User: The target is a four helix bundle protein from Verrucomicrobiota.

Target sequence: MNAPKPLGKVNSYRDLVVWQKSRSLAIDTYRLCMSPHFERHRGLADQIMRSAISIPSNIAEGDERGTNKDALRFLLIARGSLAELETQLGIAEAVGIMDRITGGQMMVQLDEVARLLGGTIKMRKSREEN

Starting minibinder: DKEKKIKEIIKLLAKGAGSLSEDTRKYAEILMRIYNEAGGGPSDEDIDVMFKIIKVIVRRLKSDNRELYKKVKKILKKQ

Computed backbone of the complex, before any changes:
């Protein structure tokens, strides 16, 4: 049952694959932004890091609140942050800040998180759909 | 073997470029850039990343262009 967080279990959002993958994306994004690639681009790097952290943070917050309505609301906020991150990384790639392999790896991670997040949102919407 | 599959898929995607959605085209362009910039000798890491990108392209093609999807899947299954 995908009901509220079960009693007696700890770290239930930590079991969510979408949270795990968005956390990995945020960590990898931070490492990228702290690399020499962004040395001359600290303003963009700061925006990218904020967007990246917001994704797993909002997933976790929605899950901890324990209602389907709150979970969906925070998942939609996370989706907005993912779109911001995708846009910001796309700009970084287009202007040549990161190398091709790094850019490719980031795009793969973005796609994976987007797919997982979309599936999670769809599941939560079906619980509300009536 | 793996590099040969990638090269074959890239040729197929380039031939069908006009039928790709904009999102799929972005992934195809990144794939092509990685391959071209490897200068005829992609590392194992380059190959691993390129296959991951191909997997994304295939997933998008499944709903957007079934004919091209089948052709790319056939190449991936070759021995």
């Amino acid at each position: 049952m995908n009901a509220p967080k079960p009693l007696g279990k700890v770290n239930s959002y930590r079991d969510l694959v979408v949270w795990q993958k968005s956390r990995s994306l945020a960590i990898d994004t931070y490492r990228l932004c702290m690399s020499p690639h962004f040395e001359r681009h600290r303003g963009l790097a700061d925006q990218i890091m904020r967007s990246a952290i917001s994704i797993p943070s909002n997933i976790a917050e929605g899950d901890e609140r324990g209602t389907n309505k709150d979970a969906l609301r925070f998942l939609l906020i996370a989706r907005g942050s993912l779109a911001e991150l995708e846009t910001q990384l796309g700009i970084a790639e287009a202007v040549g800040i990161m190398d091709r392999i790094t850019g490719g790896q980031m795009m793969v991670q973005l796609d994976e998180v987007a797919r997982l997040l979309g599936g999670t949102i769809k599941m939560r919407k079906s619980r509300e759909e009536n | 073997d793996k590099e040969k599959k990638i090269k074959e898929i890239i040729k197929l995607l380039a031939k069908g470029a006009g039928s790709l959605s904009e999102d799929t085209r972005k992934y195809a362009e990144i794939l092509m850039r990685i391959y071209n910039e490897a200068g005829g000798g992609p590392s194992d890491e380059d190959i691993d990343v390129m296959f991951k990108i191909i997997k994304v392209i295939v997933r998008r093609l499944k709903s957007d262009n079934r004919e091209l999807y089948k052709k790319v899947k056939k190449i991936l299954k070759k021995q």

Model: All structures and binding outcomes here are computational estimates, and none has been measured.

User: What does E45->L do to the binder?

Model: It scores below the starting design. E45, on binder helix 3, only grazes target I101 and Q105, yet the leucine mutant cannot be placed reliably on the target. Such light contacts do not explain the drop.

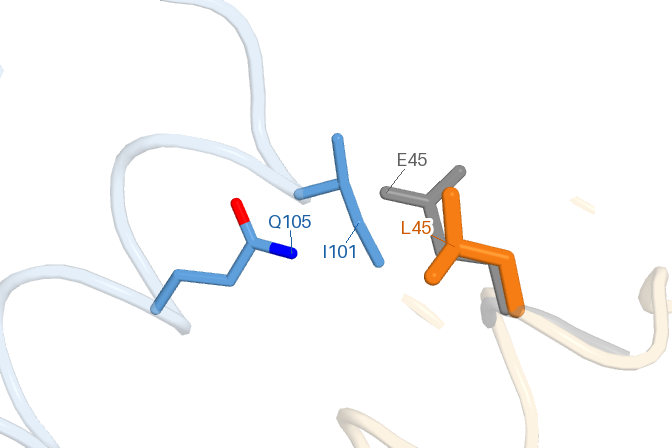
E45->L is laid onto the earlier pose, with the old side chain gray, the new one orange, and target I101 and Q105 blue. Each close-up shows one of several predicted models, with close polar atoms joined by dashes; a bond that most other predictions lack is treated as absent in the text.

User: How about I9->V/Y27->F/I30->Y?

Model: This mutant scores above the start and becomes the running best. On binder helix 2, I30 touches only target M107, whereas Y30 also reaches E93, R100, G103 and G104, hydrogen bonding to the backbone of R100 and G104. Binder F27 keeps the contacts with target M107 and D111, and position 9, on helix 1, has no steady contact either way. The tyrosine's broader reach plausibly drives the gain, though no edit is isolated.

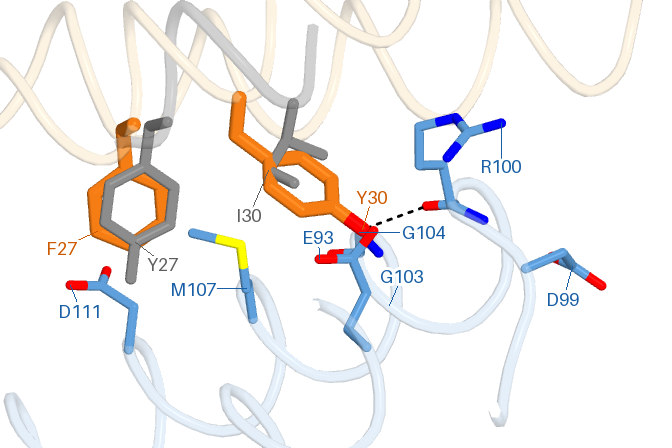
I30->Y and Y27->F are shown with target E93, R100, G103, G104, M107 and D111.

User: And I34->Q/V49->F on top of that?

Model: It scores far below the running best, with no dependable placement. Binder I34, on helix 2, rests against target R100, while V49, on helix 3, meets target I101, G104 and Q105. Glutamine may weaken nonpolar packing, or phenylalanine may be too bulky.

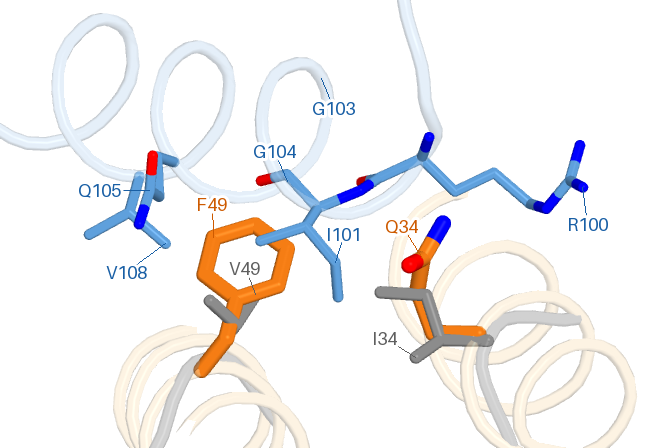
I34->Q/V49->F is laid onto the earlier pose near target R100, I101, G104 and Q105.

User: What happens with Y30->N/R33->Q/I34->Q?

Model: These edits are expected to hurt greatly, and the binding geometry becomes uncertain. They replace three contacting residues on binder helix 2: the broad Y30 ring, R33 with its salt bridge to target E93, and I34 against target R100. Neutral amides probably cannot supply the same packing and charge.

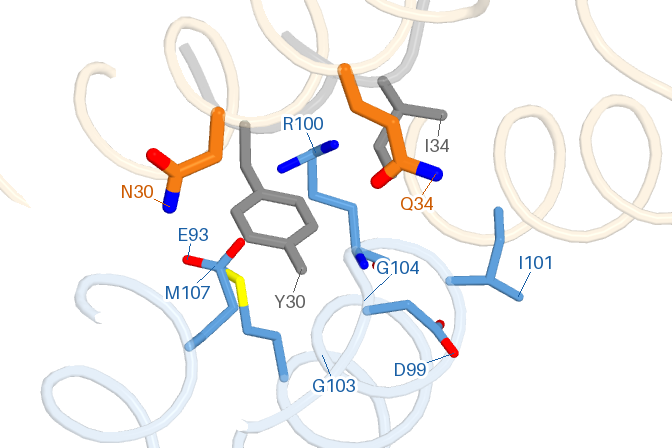
Y30->N and I34->Q are laid onto the earlier pose near target E93, R100, G104 and M107.

User: What about R59->I?

Model: The mutant scores far below the running best. R59, on binder helix 3, forms a salt bridge with target D111 and lies against target R115 despite their like charges. Isoleucine gives no reliable pose, suggesting that the bridge and long side chain outweigh any repulsion.

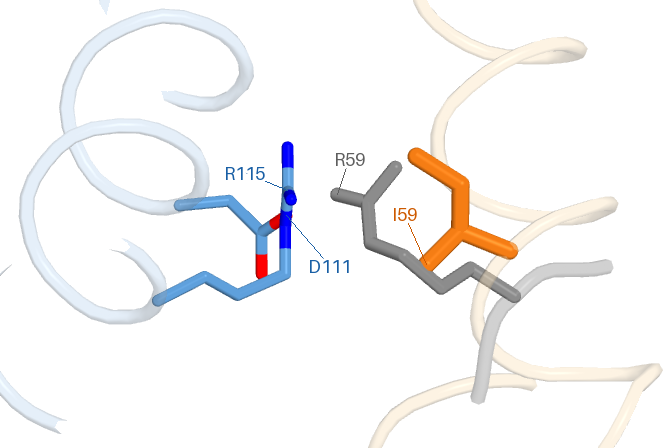
R59->I is shown with target D111 and R115.

User: How does R33->H/I34->F/R59->Y fare?

Model: It scores far below the running best and has no clear placement. The binder gives up the arginines that pair with target E93 and D111, and puts a ring beside target R100. Lost charge, added bulk or both could be responsible.

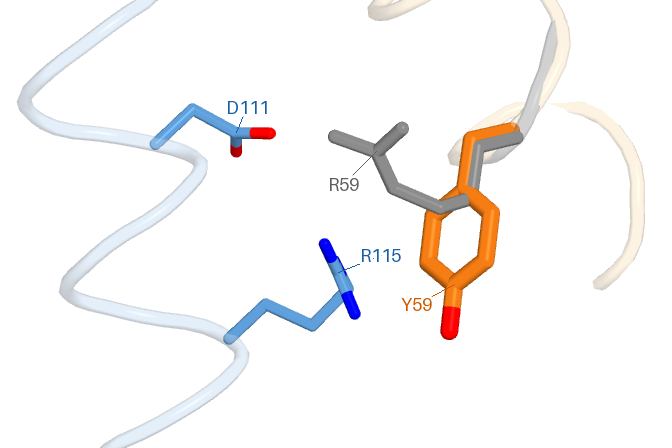
R59->Y is laid onto the earlier pose beside target D111 and R115.

User: What does V56->E do?

Model: It is expected to hurt badly. V56, on binder helix 3, sits against target V108 and D111. Glutamate would bring negative charge next to a nonpolar side chain and another acid, which may be why no trustworthy pose emerges.

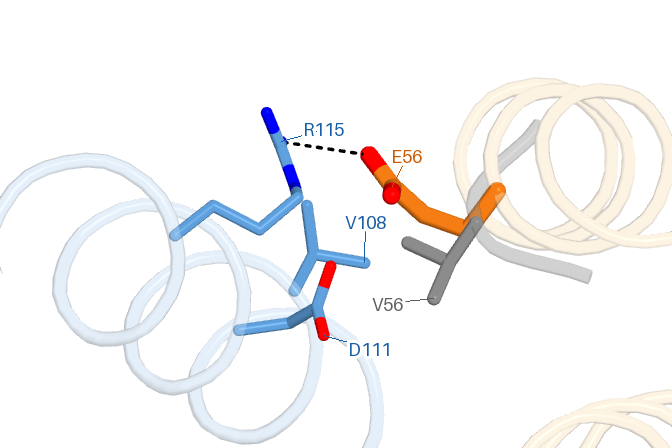
V56->E is shown with target V108, D111 and R115.

User: And I34->W/V56->F?

Model: This pair scores far below the running best, leaving the pose unresolved. Binder I34 meets target R100, and binder V56 meets target V108 and D111. Large rings may not fit where these compact side chains sit, though either edit could account for the loss.

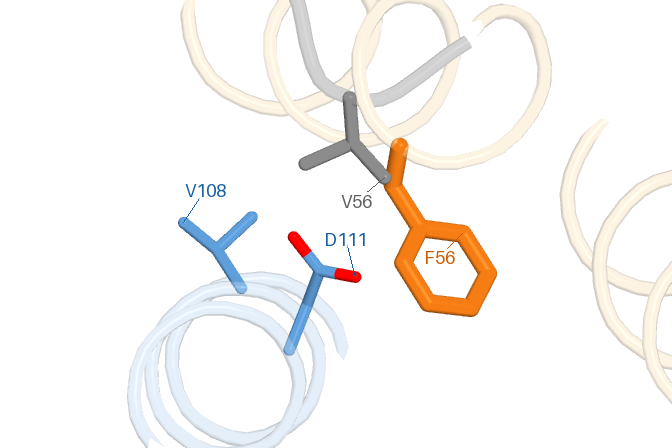
V56->F is shown with target V108 and D111.

User: What comes of E29->D/E37->D/R59->I?

Model: It scores below the running best and cannot be positioned with confidence. On binder helix 2, E29 has no steady contact and E37 leans on target R100. Losing the R59 bridge to target D111 is the likely cost. The drop is smaller than with R59->I alone, so the aspartates may partly compensate.

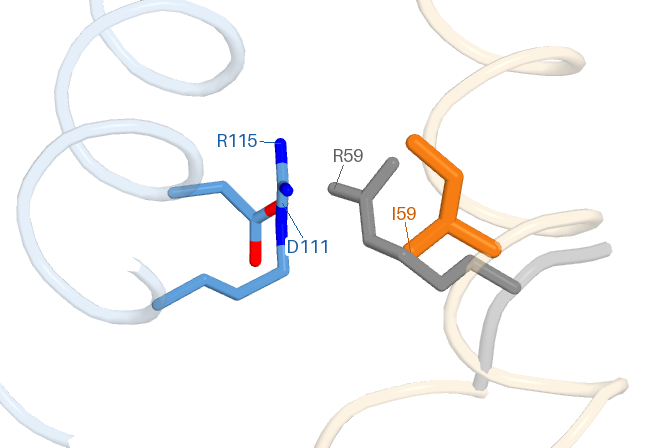
R59->I appears beside target D111 and R115.

User: How about R60->A?

Model: That edit is expected to hurt a great deal. R60, on binder helix 3, makes its own salt bridge to target D111. Alanine has neither the charge nor the reach, a likely reason the placement becomes uncertain.

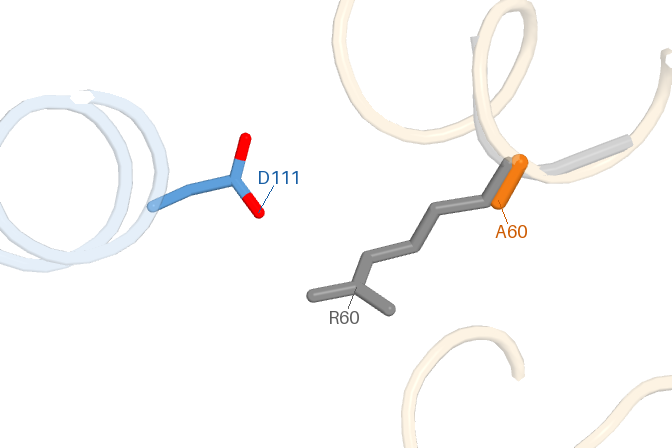
R60->A is laid onto the earlier pose beside target D111.

User: What about E37->L?

Model: It scores far below the running best, without a reliable pose. Binder E37 lies against target R100. Leucine offers packing but no negative charge, so an acid seems to suit this spot beside the arginine.

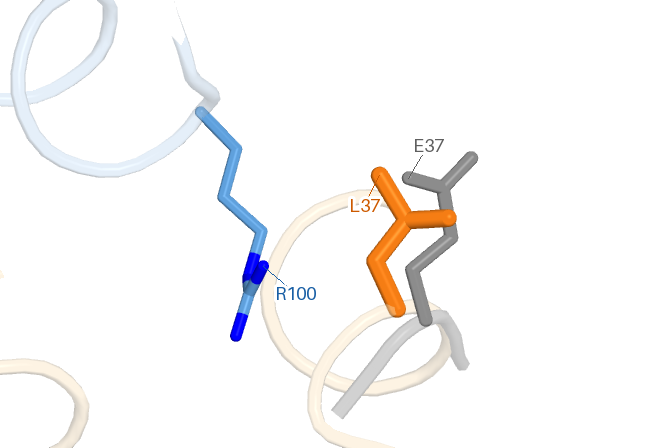
E37->L is shown with target R100.

User: What does R60->K do?

Model: It scores far above the running best and takes its place. Binder K60 keeps the salt bridge to target D111. Elsewhere, binder K26 gains contact with target M107, and binder D23 comes near the like-charged target D111. Lysine may let the helices settle better, but the contacts do not explain so large a gain.

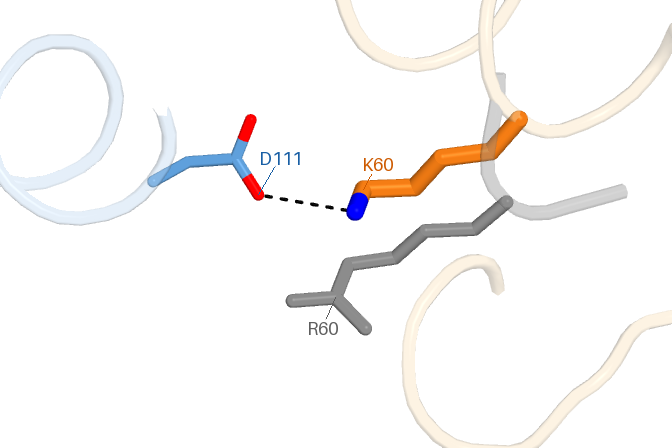
R60->K is shown with target D111.

User: And E22->P/R33->G?

Model: The pair is expected to help, and both helix 2 edits join the running best. Position 22 has no steady contact before or after. G33 gives up the salt bridge to target E93 and just brushes target R100. Binder I34 gains target I101, while binder K26 loses target M107 and Y30 loses its hydrogen bonds to the target backbone. The helix may shift favorably, but neither edit can be credited alone.

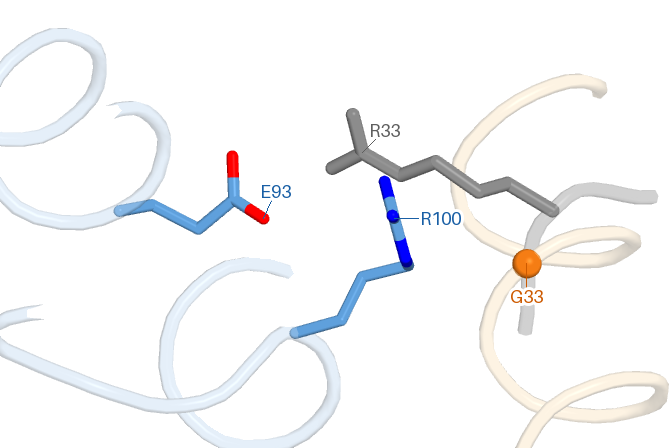
R33->G is shown with target E93 and R100.

User: How does R59->I fare in this background?

Model: It again scores far below the running best, with no dependable pose. Binder R59 still bridges to target D111 and touches R115, and binder K60 apparently cannot cover for its loss.

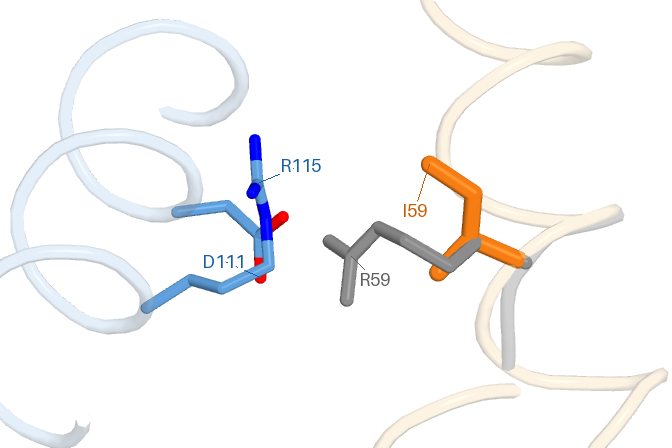
R59->I is laid onto the earlier pose beside target D111 and R115.

User: What happens with I34->L/E37->R/V56->I?

Model: This mutant is expected to hurt severely. Binder L34 keeps target R100 and I101, and binder I56 touches target D111 as well as V108. Binder E37, which by now forms a salt bridge with target R100, becomes an arginine facing a like charge.

Elsewhere, binder Y30 gains hydrogen bonds to target E93 and the R100 and G104 backbone, binder V49 loses target I101, and binder D23 leaves target D111. The charge reversal is the likeliest cause, although it is not isolated.

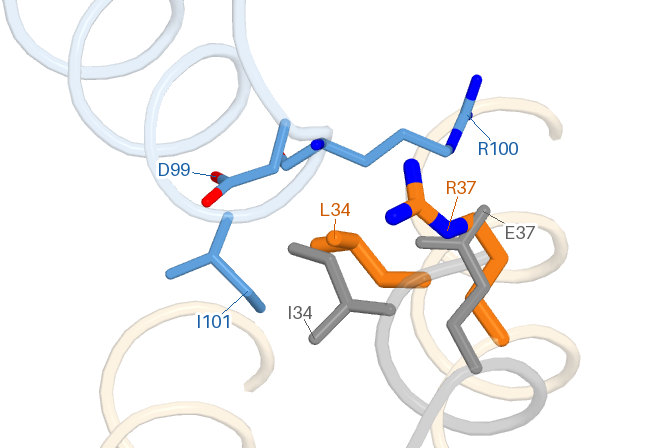
I34->L and E37->R are shown with target D99, R100 and I101.

User: How about E37->D?

Model: It scores above the running best and is kept. Binder D37 preserves the salt bridge to target R100 without the glutamate's packing against it. The shorter acid may hold its charge at a more suitable distance.

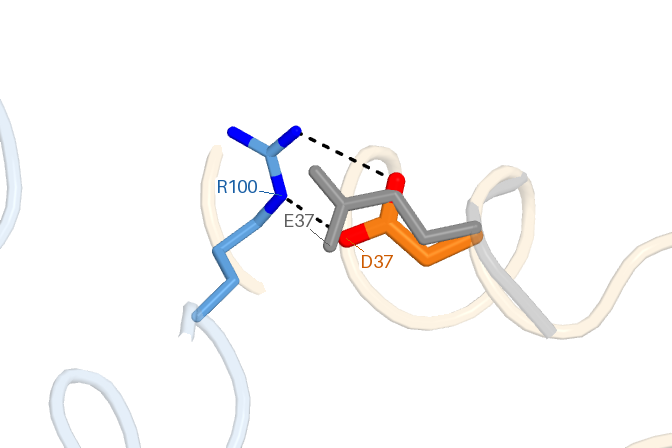
E37->D is shown with target R100.

User: Which design is best overall?

Model: The one carrying I9->V/E22->P/Y27->F/I30->Y/R33->G/E37->D/R60->K. It scores far above the start, and its interface is predicted with confidence.

Final sequence: DKEKKIKEVIKLLAKGAGSLSPDTRKFAEYLMGIYNDAGGGPSDEDIDVMFKIIKVIVRKLKSDNRELYKKVKKILKKQ

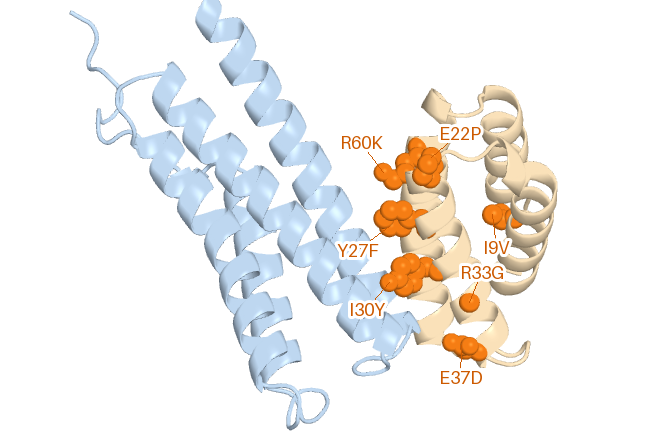
The final complex shows the target in pale blue and the binder in pale orange, with side chains that differ from the start as orange spheres.

User: What does this target want from a binder?

Model: The predictions favor complementary charges at two sites. Target D111 pairs with positive side chains on binder helix 3: arginine at 59, and lysine in preference to arginine at 60. Target R100 pairs with an acid at binder 37, where aspartate scores above glutamate.

Between them, the favored design covers the target helix from R100 to D111 with aromatic F27 and Y30 and compact, nonpolar I34, V49 and V56. Most evidence for these binder positions comes from combined edits, so individual preferences are less certain. The salt bridge from binder 33 to target E93 appears dispensable.

The predictions argue against removing the positive charge at binder 59 or 60, putting leucine at 37 or 45, or placing glutamate at 56. More tentatively, they disfavor arginine at 37, amides at 30 or 34, and large rings at 34, 49 or 56.